Interviewer: The target is a cupin domain protein from Gammaproteobacteria.

Target sequence: MSINKIASALSELPEIWSERVHEYDLVLGIFDGSGYNLTFMNAGDRNVKHHHETYDAKLCFISGRGKVLIGDYFLEFNDGTTINVPKKTVHQIVCETDTLMLTIQNPATTFSDKGWKDIVFDEPLF

Starting minibinder: MIKLKGFLFDLDDPEDKENKKRLKVLRELGKDEKAVSNLFQIAKNNEDPTIALAAFEALLYVAPDEARKDAIEYIKKHGLEEYYEEFEQ

The two are predicted to dock like this:
Amino acid sequence: MSINKIASALSELPEIWSERVHEYDLVLGIFDGSGYNLTFMNAGDRNVKHHHETYDAKLCFISGRGKVLIGDYFLEFNDGTTINVPKKTVHQIVCETDTLMLTIQNPATTFSDKGWKDIVFDEPLF
Amino acid sequence: MIKLKGFLFDLDDPEDKENKKRLKVLRELGKDEKAVSNLFQIAKNNEDPTIALAAFEALLYVAPDEARKDAIEYIKKHGLEEYYEEFEQ
């Protein structure tokens, strides 16, 4: 119920939506060289399989259920799950439910209205 | 008020367009009791200070009265005082 209001608030900010990966990403800031973002994905959706050349990612699932492909295996997530994704590792988030996460990039990377600068797609884009 | 040094945005700057977006989303997050509870669990139970500090930073904006004591305790336990301003209370 209340997560739908977070999704609604994010959807009113179209410059935060990434068509390339089907995510809403809101940059919160940079601390000690790491970038911090709030990320939302819709129930039943997935991002594109991809990897990052220069940074390690940490996915901190605030609310939601689903799985993350990491290399050749899946890890299940639910509320409170944290998952580390090393640089150069193919990954994909597959959401069963509406999913809200705090994502951390080390080192920080550039995000623009065109999406993440350091992203390499490992399957066709949407 | 407890602030992280070096955070890019300053939520006290009313003219920053990006802060208006962040505040809108953070206000809705703070109304979600389950999400706030889950953020507390992430912050308090995480050995990685990068994750814990990110979660506490979000909590200090969305539920400051509830988060202040726990954030201060985490900061002191892990020797992180250099990242925060001292607040009089």
């Amino acid at each position: 119920m209340s997560i739908n209001k977070i999704a609604s608030a994010l959807s009113e900010l179209p410059e935060i939506w990434s068509e390339r990966v089907h995510e809403y990403d809101l940059v919160l800031g940079i601390f000690d060289g790491s970038g911090y973002n709030l990320t939302f994905m819709n129930a039943g959706d997935r991002n594109v399989k991809h990897h990052h050349e220069t940074y390690d990612a940490k996915l901190c699932f605030i609310s939601g259920r689903g799985k993350v492909l990491i290399g050749d295996y899946f890890l299940e997530f639910n509320d409170g799950t944290t998952i580390n994704v090393p640089k150069k590792t193919v990954h994909q988030i597959v959401c069963e439910t509406d999913t809200l996460m705090l994502t951390i990039q080390n080192p920080a990377t550039t995000f623009s209205d065109k999406g993440w600068k350091d992203i390499v797609f490992d399957e066709p884009l949407f | 008020m407890i602030k992280l040094k070096g955070f890019l945005f300053d939520l006290d700057d009313p003219e920053d367009k990006e802060n208006k977006k962040r505040l809108k989303v953070l206000r809705e997050l703070g109304k979600d009791e389950k999400a706030v509870s889950n953020l507390f669990q992430i912050a308090k139970n995480n050995e990685d200070p990068t994750i814990a500090l990110a979660a506490f930073e979000a909590l200090l904006y969305v539920a400051p009265d509830e988060a202040r004591k726990d954030a201060i305790e985490y900061i002191k336990k892990h020797g992180l005082e250099e990242y925060y301003e001292e607040f009089e209370q």

Designer: The structures and effects on binding discussed here are computed predictions, plausible estimates that have not been measured.

Interviewer: Round one is T50Q, in the binder's third helix. How does it fare?

Designer: It is predicted to improve binding greatly and becomes the baseline. Thr50 rests against the target's Tyr36 and Ile104. Gln50 keeps those contacts and adds hydrogen bonds to the target's Ser34, Tyr36, Lys58 and Asn106. Its longer side chain ends in an amide that both donates and accepts hydrogen bonds, which probably suits this polar cluster.

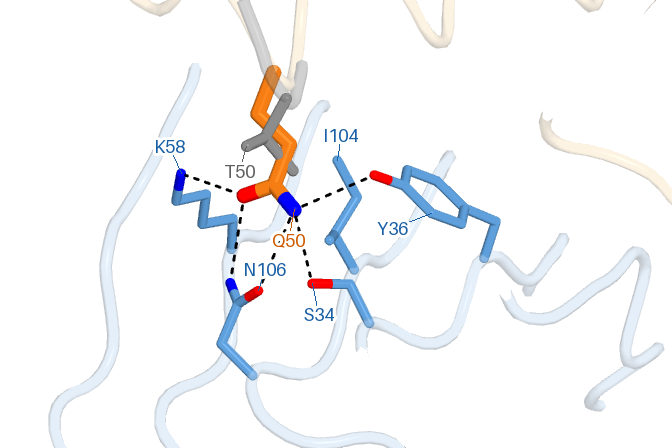
T50Q beside target Ser34, Tyr36, Lys58, Ile104 and Asn106, with the old side chain gray, the new one orange and target residues blue. Each close-up shows one of several predicted models, with close polar atoms joined by dashes; only those that persist from model to model count as bonds in the text.

Interviewer: Next come D10L, in a loop, and I42Y, in the second helix.

Designer: The pair is far inferior by the score and is dropped. Tyr42 retains isoleucine's contacts with target Cys60 and Gly80 and adds a hydrogen bond to Thr82. Leu10, however, loses the backbone hydrogen bond that Asp10 makes with target Leu28, and binder Leu8 and Phe9 lose aromatic partners. A disturbed loop may outweigh the new bond, though either change could be responsible.

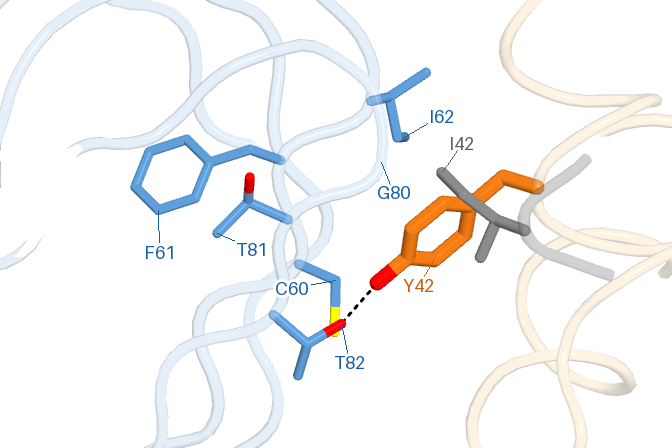
I42Y with target Cys60, Gly80, Ile62 and Thr82.

Interviewer: What about F7W in that loop, with R22L in the first helix?

Designer: Together they are predicted to be neutral, so the baseline stays. Trp7 meets target Phe31 just as phenylalanine does. Leu22 still touches target Leu28 but gives up arginine's contact with Leu26 and its hydrogen bond to the Val27 backbone. Binder Leu8 finds new contacts with target Leu28 and Gly29, which may offset the losses.

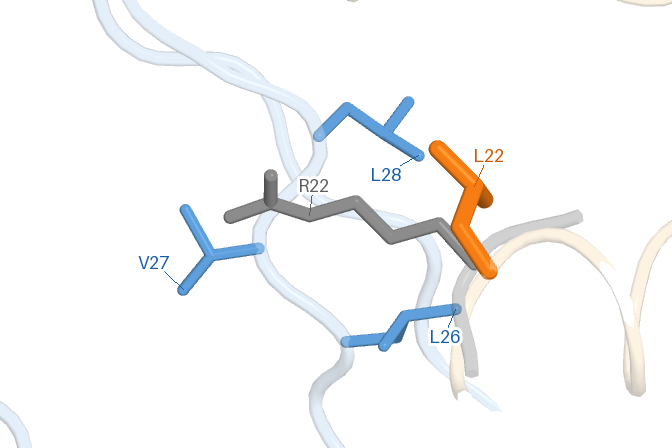
R22L with target Leu26, Val27 and Leu28.

Interviewer: Round four tries N38W in the second helix.

Designer: That is expected to be a much weaker binder, and we discard it. Asn38 hydrogen-bonds to the target's Asp79 and the backbone of Ile62. With tryptophan, the binder can no longer be placed reliably. The bulky ring probably cannot fit where the small amide sits or reproduce its bonds.

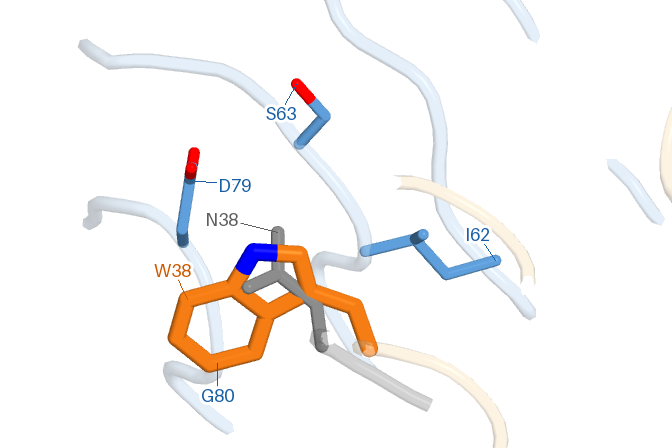
N38W with target Ile62, Ser63, Asp79 and Gly80.

Interviewer: And D48Y, in the loop before the third helix?

Designer: It is predicted to impair binding severely and is not kept. Asp48 forms a salt bridge with target Lys58. Tyr48 still lies against that lysine but has no negative charge to pair with it, a likely reason for the drop. Binder Leu8 and Phe9 also lose contact with target Tyr36.

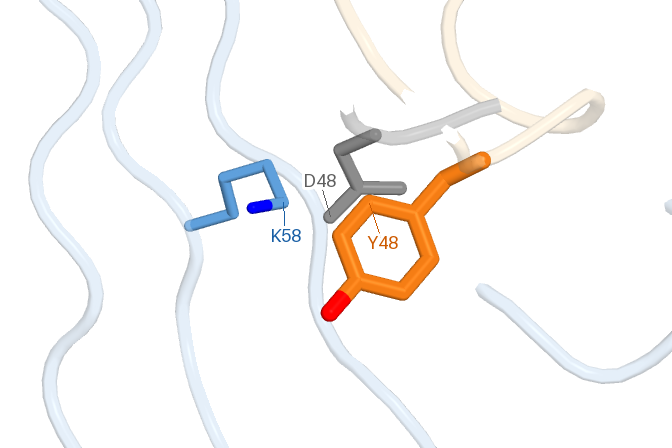
D48Y with target Lys58.

Interviewer: Round six combines D48K with I51Y in the third helix.

Designer: This is far inferior by the score, so the baseline holds. The binder shifts, and Lys48 loses the salt bridge, plausibly being repelled by target Lys58. Ile51 nestles against the target's Lys58, Cys60 and Thr82, whereas Tyr51 only grazes Ser34, Tyr36, Ile104 and Asn106. Charge reversal and added bulk could both contribute.

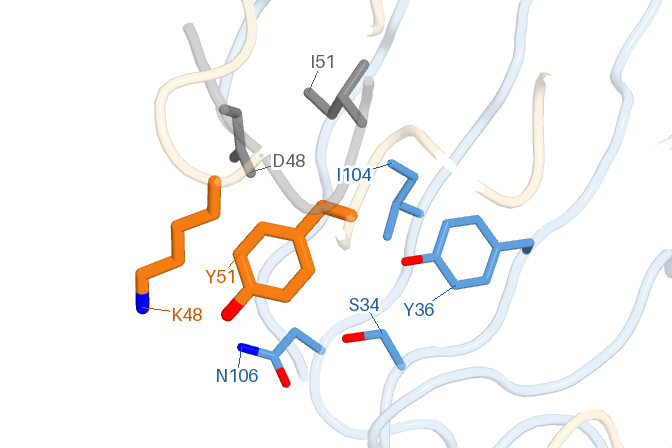
I51Y and D48K with target Ser34, Tyr36, Ile104 and Asn106, the old binder laid onto the new pose.

Interviewer: What happens with Q50D and I51F?

Designer: They are predicted to be strongly deleterious and are set aside. No dependable binding arrangement emerges, so I cannot describe new contacts. Aspartate is shorter than glutamine and its charged side chain cannot donate hydrogen bonds, so it may fail to serve the target's polar cluster. The neighboring phenylalanine could add crowding.

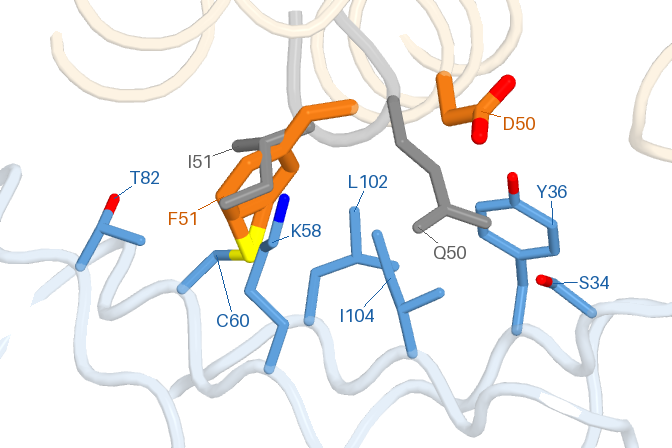
I51F and Q50D with target Ser34, Tyr36, Lys58, Cys60, Thr82 and Ile104.

Interviewer: Round eight pairs F9Y, in the early loop, with I51A.

Designer: We expect a much weaker binder and keep neither. Phe9 touches target Leu28 and Tyr36, while Tyr9 has no lasting partner. Ala51 reaches target Lys58 but no longer Cys60 or Thr82. The added hydroxyl may be unwelcome at one site, and the shortened side chain may leave a gap at the other.

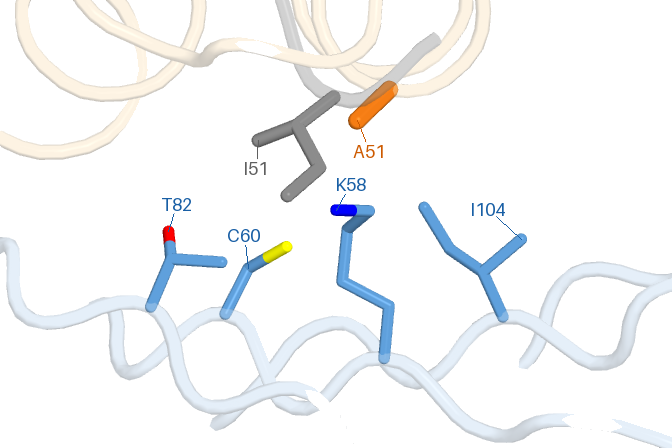
I51A with target Lys58, Cys60, Thr82 and Ile104.

Interviewer: How about K21E, in the first helix, with I51Y?

Designer: Binding is predicted to be badly impaired, and the baseline stands. The binder's position becomes uncertain. Lys21 ordinarily lies against target Leu13, near the acidic Glu15, where a glutamate could be repelled. Tyrosine may also be too large for position 51, but this round cannot separate the two.

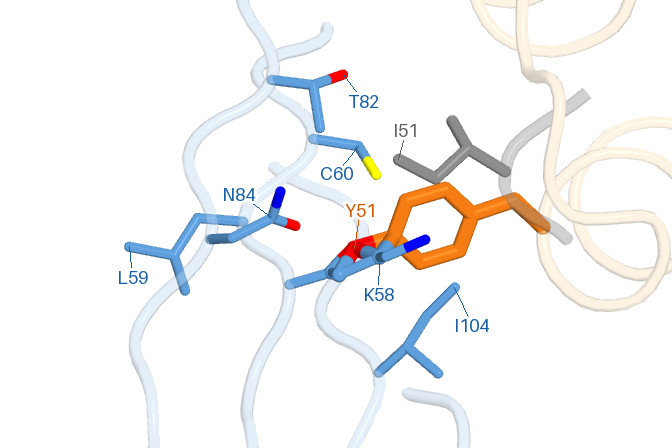
I51Y with target Lys58, Cys60, Thr82 and Ile104.

Interviewer: Round ten brings F7P in the early loop and A35I in the second helix.

Designer: The pair is predicted to be beneficial, and both join Gln50 in the new baseline. Ala35 only brushes target Ile62, whereas Ile35 reaches Ile6, Ile62 and Leu100, apparently filling a hydrophobic space. Pro7 preserves the contact with target Phe31 and may stiffen the loop. The contacts make Ile35 an appealing explanation, but neither change is tested alone.

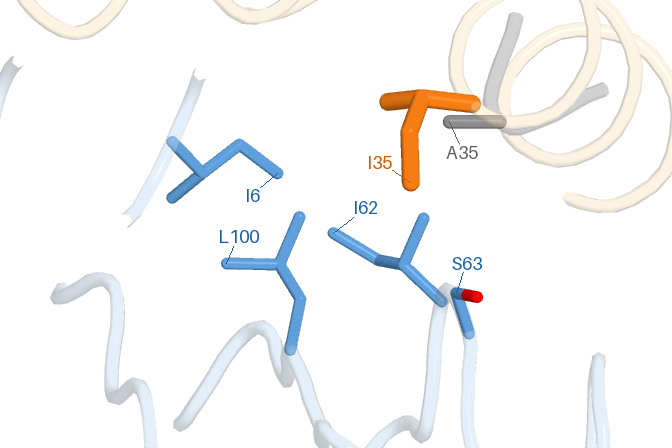
A35I with target Ile6, Ile62, Ser63 and Leu100.

Interviewer: What does L8I do in that same loop?

Designer: It is predicted to be neutral and is not adopted. Like leucine, Ile8 contacts target Phe31 and Tyr36. Binder Phe9 loses Tyr36 and binder Ile51 loses target Lys58, with little overall effect. A hydrophobic side chain of the same size seems adequate here.

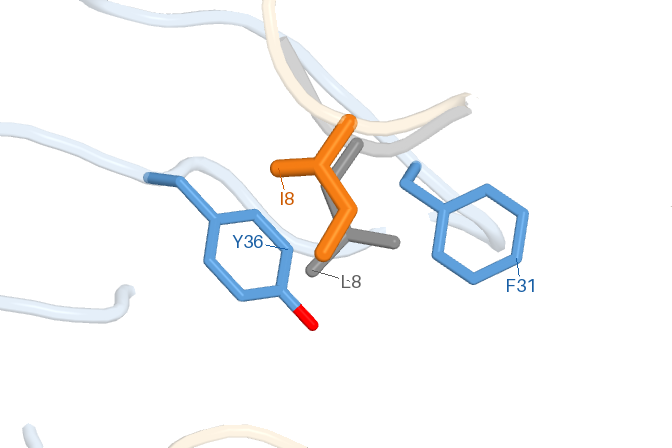
L8I with target Phe31 and Tyr36.

Interviewer: And L8I together with Q41K in the second helix?

Designer: That version is inferior by the score, so we leave it. Ile8 again meets target Phe31 and Tyr36. Since L8I alone is neutral, suspicion falls on Q41K or the combination. Yet neither Gln41 nor Lys41 consistently touches the target, so the contacts do not explain the decline.

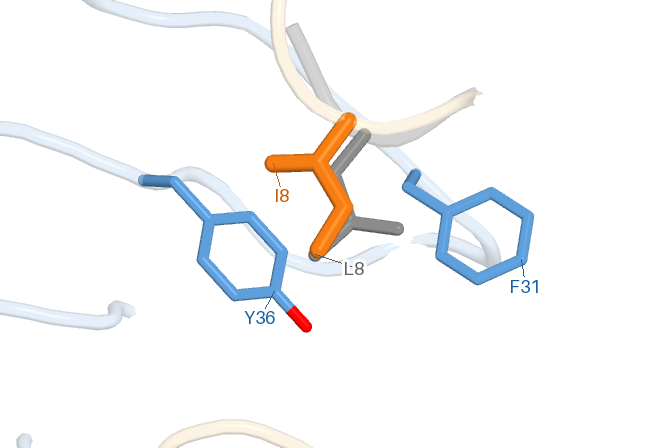
L8I with target Phe31 and Tyr36.

Interviewer: Round thirteen tries I51F with Y83W, in a loop near the binder's end.

Designer: It is expected to be a weaker binder and is not carried forward. Phe51 keeps isoleucine's partners and adds target Leu59, Leu102 and Ile104. But Trp83 loses tyrosine's contact with target Phe31, as does binder Pro7, and Gln50 loses its hydrogen bond to target Asn106. Broader packing at one position may come at the expense of others, though the blame could lie with either change.

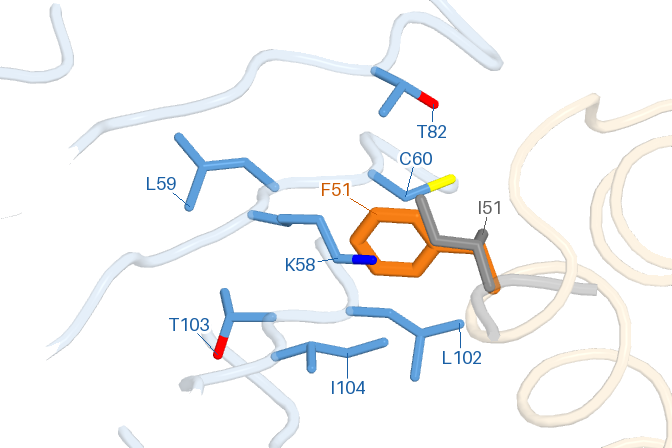
I51F with target Lys58, Leu59, Cys60, Thr82, Leu102 and Ile104.

Interviewer: What if P7F restores the loop's phenylalanine, alongside Q50K?

Designer: The combination is predicted to be deleterious, and the baseline is unchanged. Phe7 fails to hold proline's contact with target Phe31. Lys50 lies against target Ser34 and Tyr36 but makes none of glutamine's hydrogen bonds, and it brings a positive charge near target Lys58. That fits a preference for the amide, although the loop change may matter too.

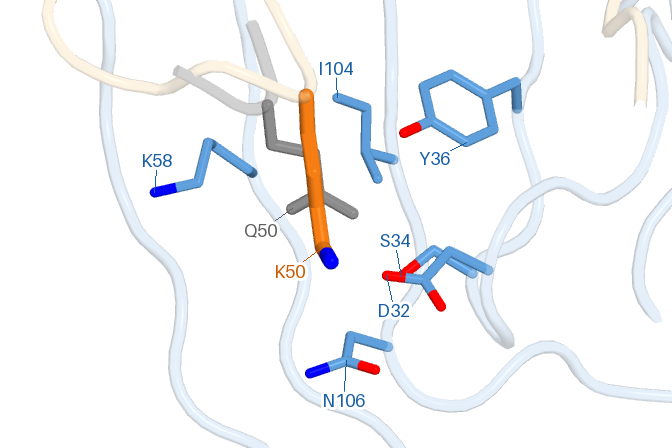
Q50K with target Ser34, Tyr36, Lys58, Ile104 and Asn106.

Interviewer: Round fifteen is L8V on its own.

Designer: It is predicted to impair binding, so leucine stays. Val8 leaves target Phe31 and Tyr36 for Val27 and Ile30. Binder Pro7 loses Phe31 as well, and binder Asp10 loses its backbone bond to target Leu28. Since isoleucine is tolerated, valine's smaller size is a likelier problem than its branching.

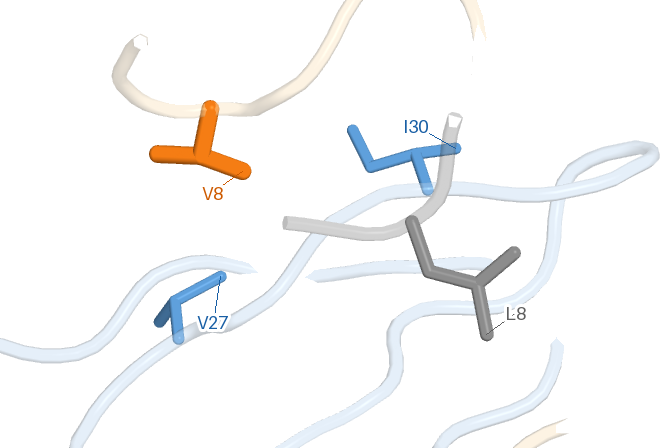
L8V with target Val27 and Ile30, the old binder laid onto the new pose.

Interviewer: How does A58I, in the binder's third helix, compare?

Designer: It is about level by the score and is not retained. Ala58 has no regular partner, while Ile58 reaches target Leu28. Meanwhile, binder Asp10 loses its backbone bond to that same leucine, so the gain and loss may cancel.

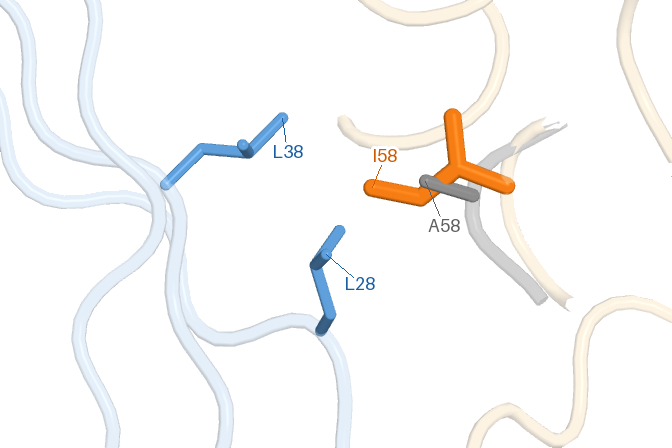
A58I with target Leu28 and Leu38.

Interviewer: And Q89D, at the binder's C-terminus?

Designer: It is predicted to leave binding essentially unchanged, and the baseline remains. Neither glutamine nor aspartate engages the target there, so the added charge presumably has little to act on.

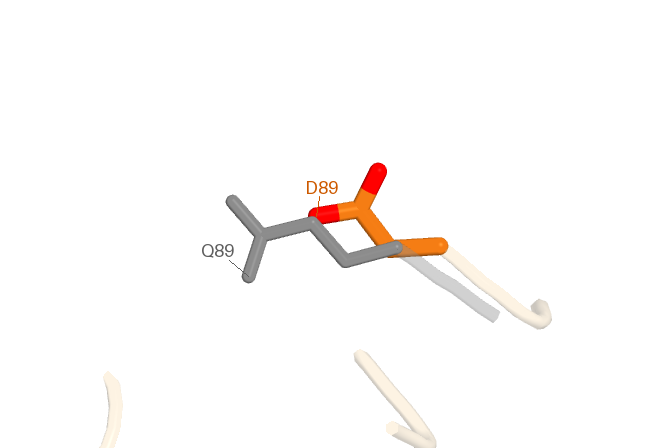
Q89D, with no target residue close enough to be drawn.

Interviewer: Which design comes out best overall?

Designer: The one from round ten, carrying T50Q, F7P and A35I. It has a confidently modelled interface and is expected to bind much more strongly than the starting design.

Final sequence: MIKLKGPLFDLDDPEDKENKKRLKVLRELGKDEKIVSNLFQIAKNNEDPQIALAAFEALLYVAPDEARKDAIEYIKKHGLEEYYEEFEQ

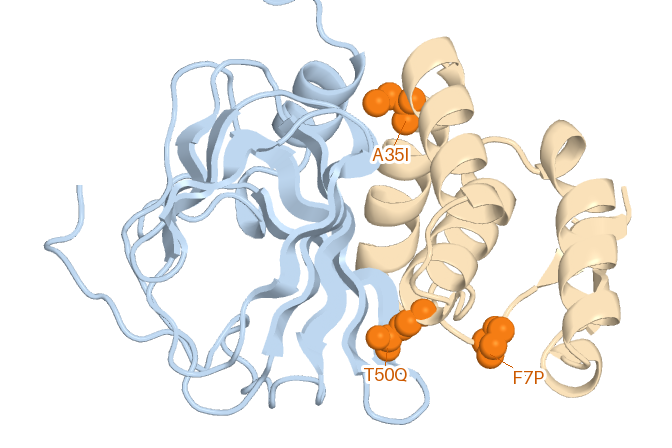
The whole final complex, with the target pale blue, the binder pale orange and the side chains that differ from the start as orange spheres.

Interviewer: So what does this target want from a binder?

Designer: The predictions favor well-placed polar groups among snug hydrophobic contacts. The clearest gain is glutamine at binder position 50, bonding to target Ser34, Tyr36, Lys58 and Asn106. They also favor an acidic residue at 48 for target Lys58 and a small amide at 38 for target Asp79 and the Ile62 backbone. Aromatic replacements at either position are strongly disfavored.

For packing, the favored design has isoleucine at 35 against target Ile6, Ile62 and Leu100, and isoleucine at 51 against Lys58, Cys60 and Thr82. Its early loop sets Pro7, Leu8 and Phe9 along target Phe31, Tyr36 and Leu28, with a backbone bond from Asp10. Position 8 accepts leucine or isoleucine, but valine appears too small.

The predictions also suggest avoiding charged residues at 50, aromatics or alanine at 51, and like charges facing the target at 21 or 48, though that evidence comes from paired changes. Extra contacts do not seem to be enough when existing ones are lost in exchange.